Mutating a minibinder against a Streptomyces STAS domain-containing protein

Target, a STAS domain-containing protein from Streptomyces: MTLTARPGRDEVTRLCAELGAAPPGDVVCEVGAVAPADLAAVDALARLKLAAGRRGHRIRFHGAGPELRALLLLTGLDGPLGNP

Starting binder: SDRELRRLLRAAKRARRTVKPIIARHERDHEAAGGNAGPADHVEIVTRLKRFHRRVRAAIFFLALYLGEDPDD

Predicted structure:
């Protein structure tokens, strides 16, 4: 699973619908294309994590660039979102 | 330098303005789902965002005081 550069509500909704069609399990979500690295991007990851968790999926984020990783550290969400 | 600190103050003000509605939306979504404590992820994420918001407000206060600027704008 791969997020686009500017993940919005519509992309999070679409990805959650795709997860809803699959059996529960572990999912790796690539976030290397996410730009700009801002609080909206961090929120999109959080929304996806929560929506996936409600559907029984354990989601991990991978490939965060240095700016997004720094923002995850500043917000304290690096741990809850799987140390992307 | 004062220029770098002013950039940081502006960034912190943007963060304060942006994160408050994000927290409120997560709380509303939780209540709409029945108000149960929900999965540990929800509680932890909201707790971390609220802590960040408090830290950002504190940073704005001290930067504005140091720079002689208004913390509220």

All structures and effects on binding described here are computed predictions, not measurements.

1. Does Ile22Gly + Arg25Trp in the binder leave binding intact? Result: No, predicted binding falls sharply, and the starting design remains the incumbent. Ile22 lies against target Leu39 and Asp43, while Arg25 forms a salt bridge with Asp43. The variant has no reliable placement on the target. Glycine removes packing and tryptophan trades charge for bulk, so either could be responsible.

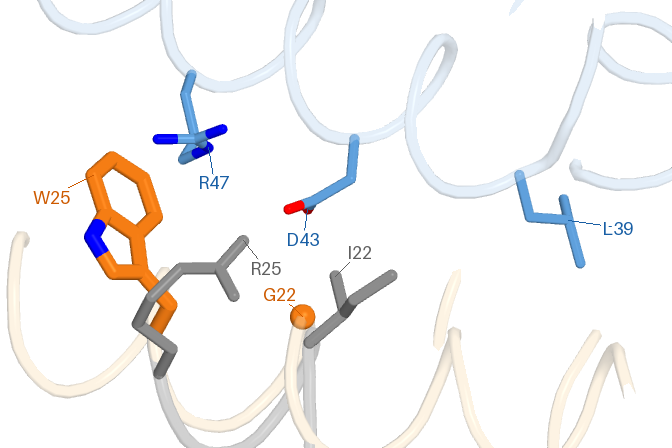
Arg25Trp + Ile22Gly, with old side chains gray, new ones orange, and target Leu39, Asp43 and Arg47 blue. Each close-up shows one of several predicted models, with close polar atoms joined by dashes; the discussion ignores those that don't recur across predictions.

2. Should His26Thr + Asp41Leu + Glu44Leu + Ile45Trp bind worse than the incumbent? Result: Yes, it is predicted to bind far worse. In the incumbent, His26 hydrogen-bonds to target Asp43, and Ile45 sits among target Ala46, Leu50 and Leu77. Tryptophan may be too large for that space, but with four mutations and no dependable complex, the cause stays open.

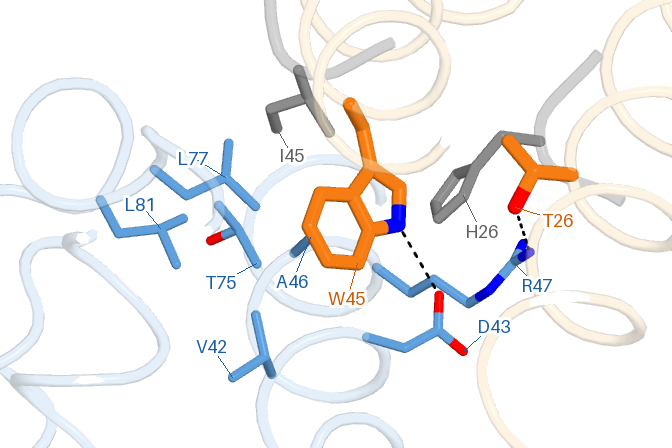
Ile45Trp + His26Thr, with target residues including Asp43, Ala46 and Leu77.

3. Does Asp29Asn + His42Gln + Arg48Ala + Leu49Gln make a better or a worse binder? Result: A worse one, by prediction. Ala48 loses the arginine's hydrogen bond to the backbone of target Gly76 and its contact with Pro80. Gln49 only grazes target Leu77, and binder Ile22 leaves target Leu39. These losses probably outweigh the new packing of Gln42 against target Leu50.

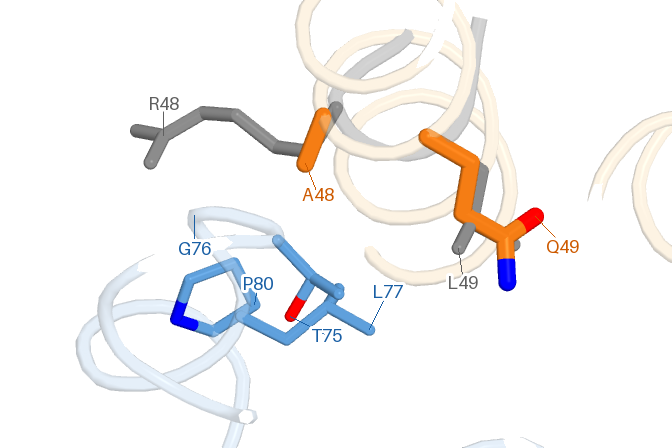
Arg48Ala + Leu49Gln beside target Thr75, Gly76, Leu77 and Pro80.

4. Does binding survive Ala15Leu + Ile22Met + His26Glu + Phe52Gln? Result: No, modelled binding is severely impaired. Phe52, on the binder's second helix, covers target Leu39, Leu74 and Thr75, a largely nonpolar patch that glutamine should suit poorly. Glu26 could also repel target Asp43. Both ideas are inferences, since the variant cannot be placed reliably.

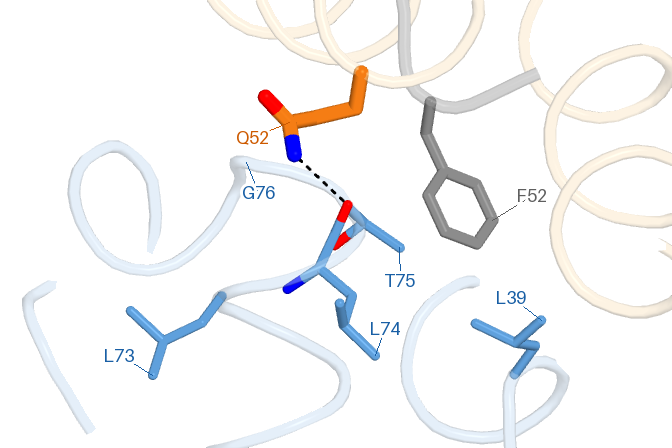
Phe52Gln, with target residues including Leu39, Leu74 and Thr75.

5. Would Ala15Leu + Ile22Met + Asp29Ser + Glu44Gly bind less well than the incumbent? Result: Yes, it is expected to bind far less well. No trustworthy bound arrangement emerges. Flexible methionine may fit target Leu39 less snugly than isoleucine, while Gly44 removes a side chain that rests on target Pro80 and may loosen the second helix.

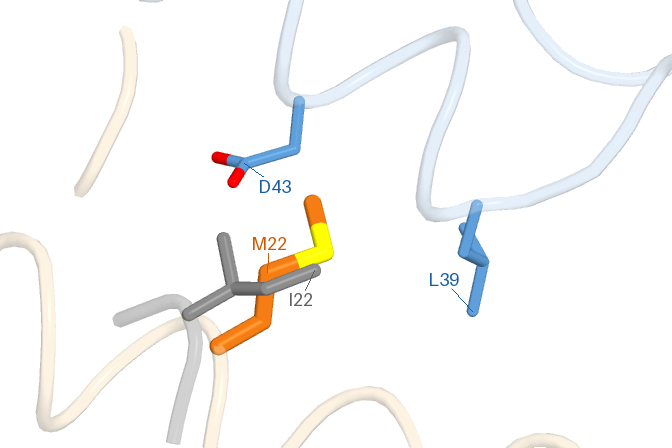
Ile22Met beside target Leu39 and Asp43.

6. Is the binder better or worse with Asp41Tyr? Result: Worse, in the prediction. Asp41, on the second helix, only brushes target Lys49 and Leu50. Tyrosine packs against both, and binder His42 gains contact with Leu50 too. These added contacts do not explain the decline.

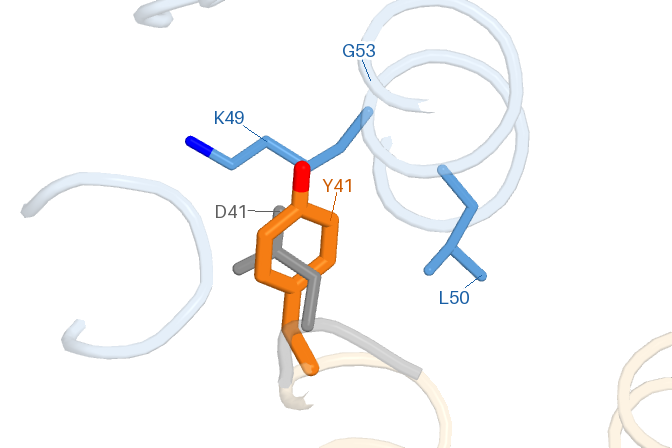
Asp41Tyr near target Lys49, Leu50 and Gly53.

7. Does Arg25Ser leave binding intact? Result: Yes, and predicted binding improves, making this variant the incumbent. Arg25, on the first helix, pairs with target Asp43 but also sits close to the positive target Arg47. Serine gives up that salt bridge and hydrogen-bonds to target Arg9 and Arg47, while binder Asp29 gains a salt bridge with Arg47. Replacing charge repulsion with favorable polar contacts likely accounts for the gain.

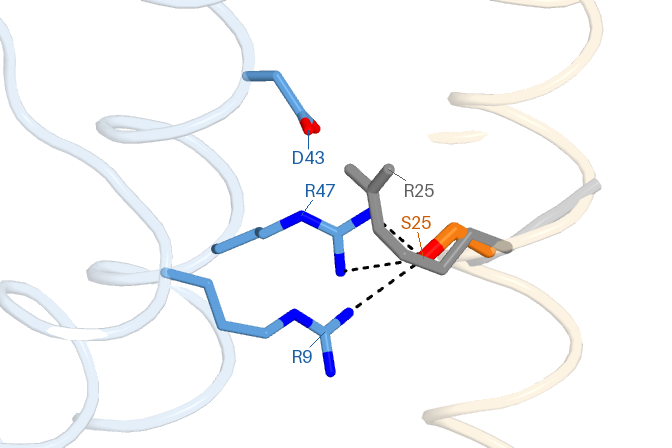
Arg25Ser with target Arg9, Asp43 and Arg47.

8. Should Asp29Glu + Ala33Tyr + Asp41Phe + Phe52Glu bind worse than the incumbent? Result: Yes, far worse by prediction. The variant finds no convincing position on the target. Glu52 would put a charge against target Leu39 and Leu74, and lengthening Asp29 may disturb its salt bridge with target Arg47, though neither mutation is tested alone.

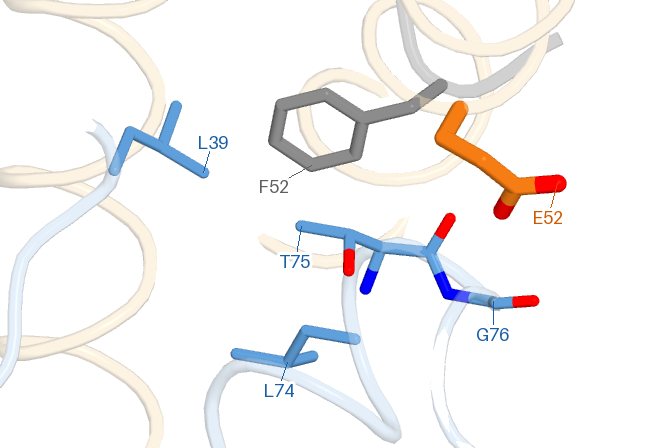
Phe52Glu with target Leu39, Leu74, Thr75 and Gly76.

9. Does Asp72Thr give a better or a worse binder? Result: Neither; predicted binding stays comparable, and the incumbent keeps Asp72. This loop position near the binder's C-terminus makes no lasting target contact with either side chain.

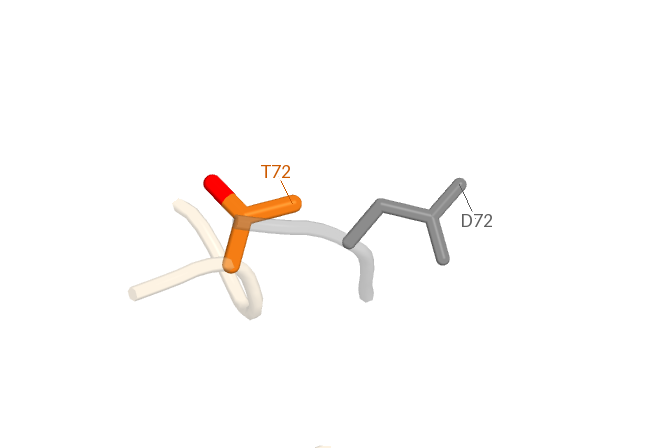
Asp72Thr, with no target residue close enough to draw.

10. Does binding hold up under Ile45Arg? Result: No, computed binding drops steeply. Ile45 projects from the second helix toward nonpolar target residues, including Leu50 and Leu77. With arginine there, no reliable complex emerges, plausibly because burying a long, charged side chain among leucines is costly.

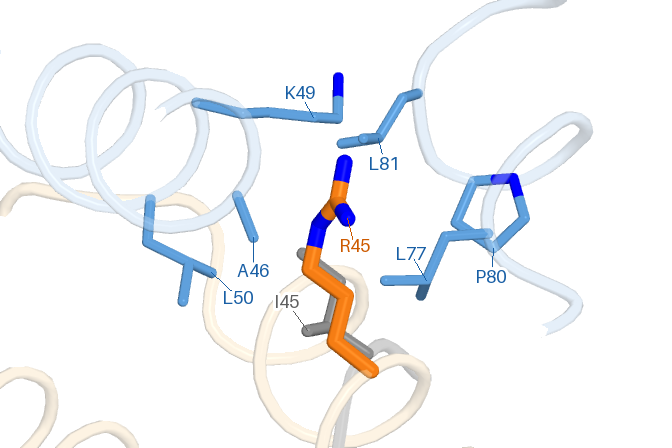
Ile45Arg laid onto the earlier design's pose, with target residues including Ala46, Lys49, Leu50 and Leu77.

11. Would Ala11Arg + Ala37Gly + Gly38Ala + Thr47Gly bind worse than the incumbent? Result: No, it is predicted to bind better, and all four mutations carry forward. In the loop between the helices, Ala38 now rests on target Gly53, while position 37 still just grazes target Arg54. Positions 11 and 47 have no steady target contact. Elsewhere, binder Arg55 gains a hydrogen bond to the backbone of target Leu74, and Ile45 leaves target Ala46. The added methyl at 38 may help, but this variant does not isolate it.

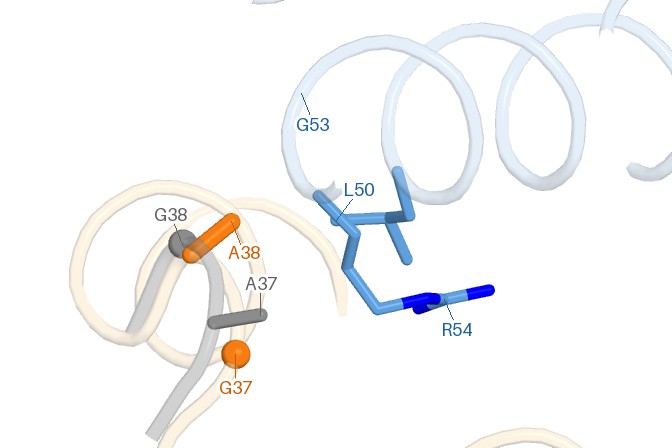
Gly38Ala + Ala37Gly near target Leu50, Gly53 and Arg54.

12. Does Thr18Trp + Asp41Tyr turn this into a better or a worse binder? Result: A much worse one, as modelled. Trp18 keeps the threonine's contact with target Leu39 and adds Ala40, but binder Ile22 and Phe52 both lose Leu39, suggesting that the large ring crowds them out. Tyr41 leans on target Lys49 and, having been unfavorable alone, may share the blame.

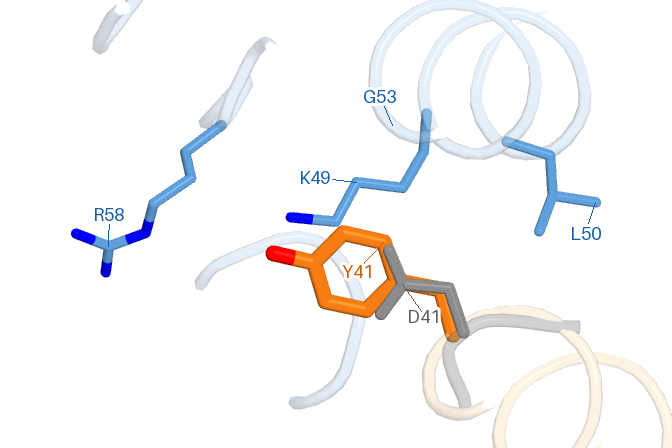
Asp41Tyr with target Lys49, Leu50, Gly53 and Arg58.

13. Does Arg55Ile leave binding intact? Result: Yes, predicted binding is essentially untouched, and the incumbent stays. Isoleucine loses the hydrogen bond to the backbone of target Leu74 and makes no stable contact in return, so that bond appears to contribute little.

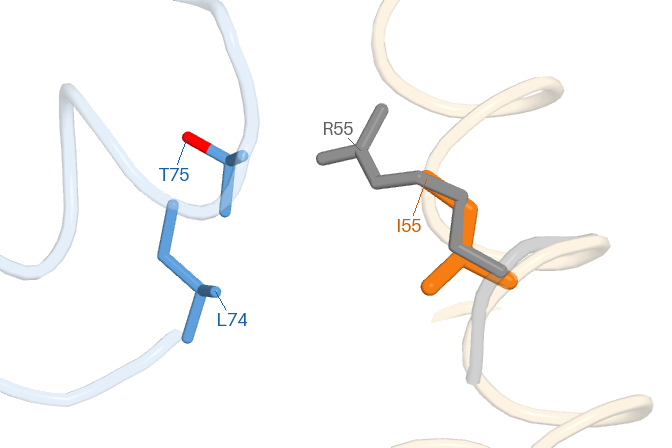
Arg55Ile beside target Leu74 and Thr75.

14. Should Ala38Gly bind worse than the incumbent? Result: Yes, it is expected to bind far worse. Reverting this loop residue removes its contact with target Gly53. Binder His26 also loses target Ala46, which Ile45 regains, and binder Asp29 loses a salt bridge with target Arg9. One methyl group thus seems to influence how the whole binder sits, through packing or a stiffer loop, which supports a role for Ala38 in variant 11.

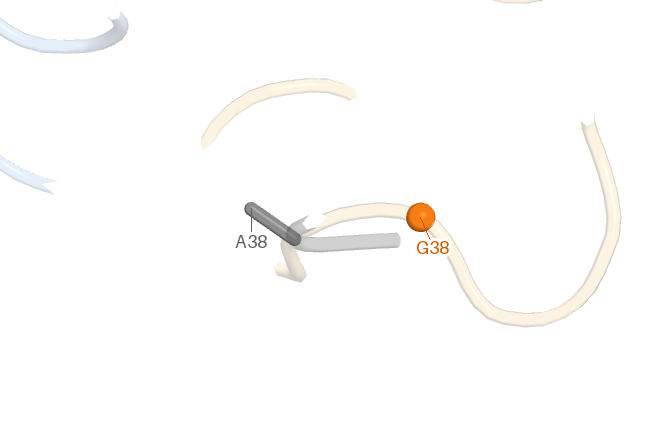
Ala38Gly, with the old binder laid onto the new pose and no target residue close enough to draw.

15. Is the binder better or worse with Ile22Thr + Phe52Tyr? Result: Worse, by prediction. Thr22 stays against target Asp43 but loses Leu39, whereas Tyr52 retains the phenylalanine's contacts with target Leu39, Leu74 and Thr75. Lost nonpolar packing at 22 is the more visible explanation, although a cost from the tyrosine hydroxyl cannot be excluded.

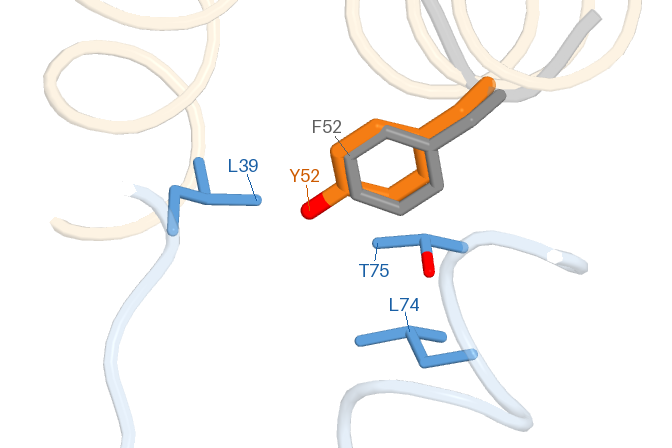
Phe52Tyr with target Leu39, Leu74 and Thr75.

16. Is binding preserved with Ala33Asp + Glu44Asp + Ile45Leu + Arg55Leu? Result: No, computed binding is greatly impaired. The shorter Asp44 scarcely reaches target Pro80, and Leu45 exchanges target Lys49 for Pro80. Asp33 and Leu55 hold no steady contacts. Binder His26 and Arg48 lose packing on target Ala46 and Gly76, respectively, though His42 gains target Leu50. Altered shape at 44 and 45 may shift the fit, but no single cause is established.

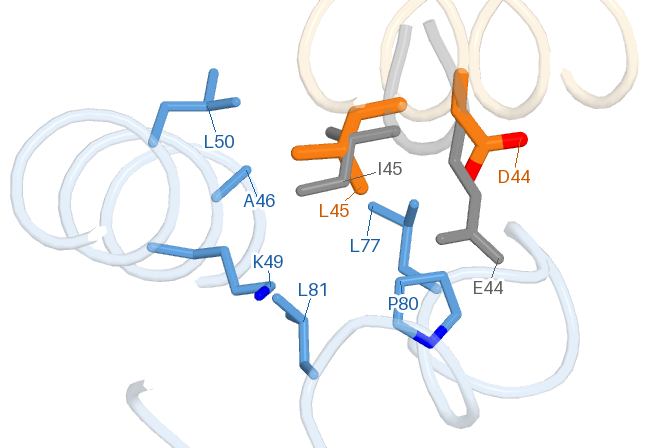
Ile45Leu + Glu44Asp, with target residues including Lys49, Leu50, Leu77 and Pro80.

17. Would His26Leu + Arg57Ile bind worse than the incumbent? Result: No, it is predicted to bind better and becomes the incumbent. Leu26 gives up the histidine's hydrogen bond to target Asp43 and contact with Ala46, but stays against Arg47, whose aliphatic stretch may suit leucine. Binder Ile45 gains target Pro80, and Phe52 loses target Leu39. Position 57 has no steady target contact before or after. The contacts do not settle which mutation helps.

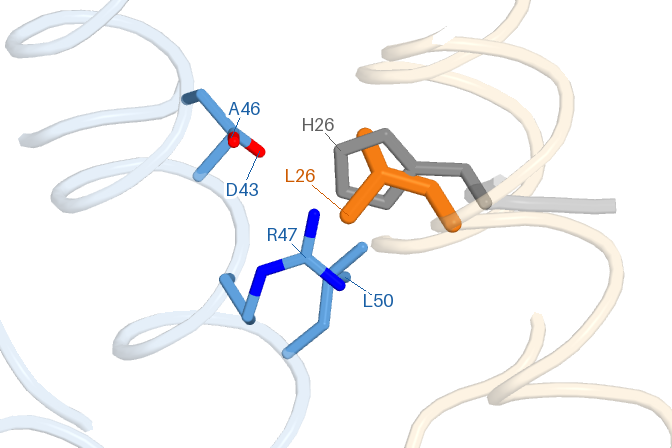
His26Leu with target Asp43, Ala46, Arg47 and Leu50.

The best design is variant 17, which carries Ala11Arg + Arg25Ser + His26Leu + Ala37Gly + Gly38Ala + Thr47Gly + Arg57Ile. It is predicted to bind far better than the starting design, and its interface is modelled with confidence.

Final binder: SDRELRRLLRRAKRARRTVKPIIASLERDHEAAGGNGAPADHVEIVGRLKRFHRRVIAAIFFLALYLGEDPDD

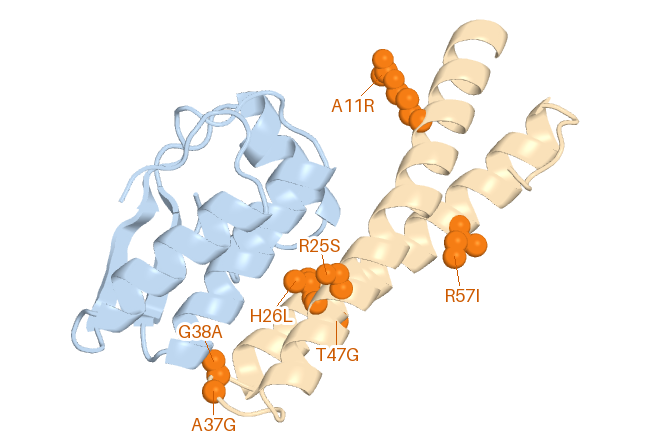
The whole final complex, with the target pale blue, the binder pale orange, and side chains that differ from the start as orange spheres.

What does this target want from a binder? The predictions favor closely fitted nonpolar side chains on both helices. Binder Ile45 lies against target Lys49, Leu50, Leu77 and Pro80, and arginine is not tolerated in its place. Binder Thr18 and Ile22 cover target Leu39, Leu49 meets target Leu77, and Phe52 covers target Leu74 and Thr75. Binder Glu44 and Arg48 reach target Pro80, with Arg48 also bonding to the backbone of target Gly76. Apart from position 45, these positions are only ever mutated in combination, so their individual needs are less certain.

Single mutations give clearer support to small, polar Ser25 facing target Arg9 and Arg47, and to Ala38 in the loop against target Gly53. In the best design, binder Asp29 supplies a negative charge to target Arg47 and Leu26 packs alongside it. Binder positions 55 and 72 tolerate the single mutations tried.

The predictions disfavor arginine at binder position 25, glycine at 38 and tyrosine at 41. Variants with tryptophan at 18 or 45, a replacement for Ile22, or a more polar residue at 52 also fare poorly. Matching shape and charge appears to matter more for predicted binding than simply adding contacts.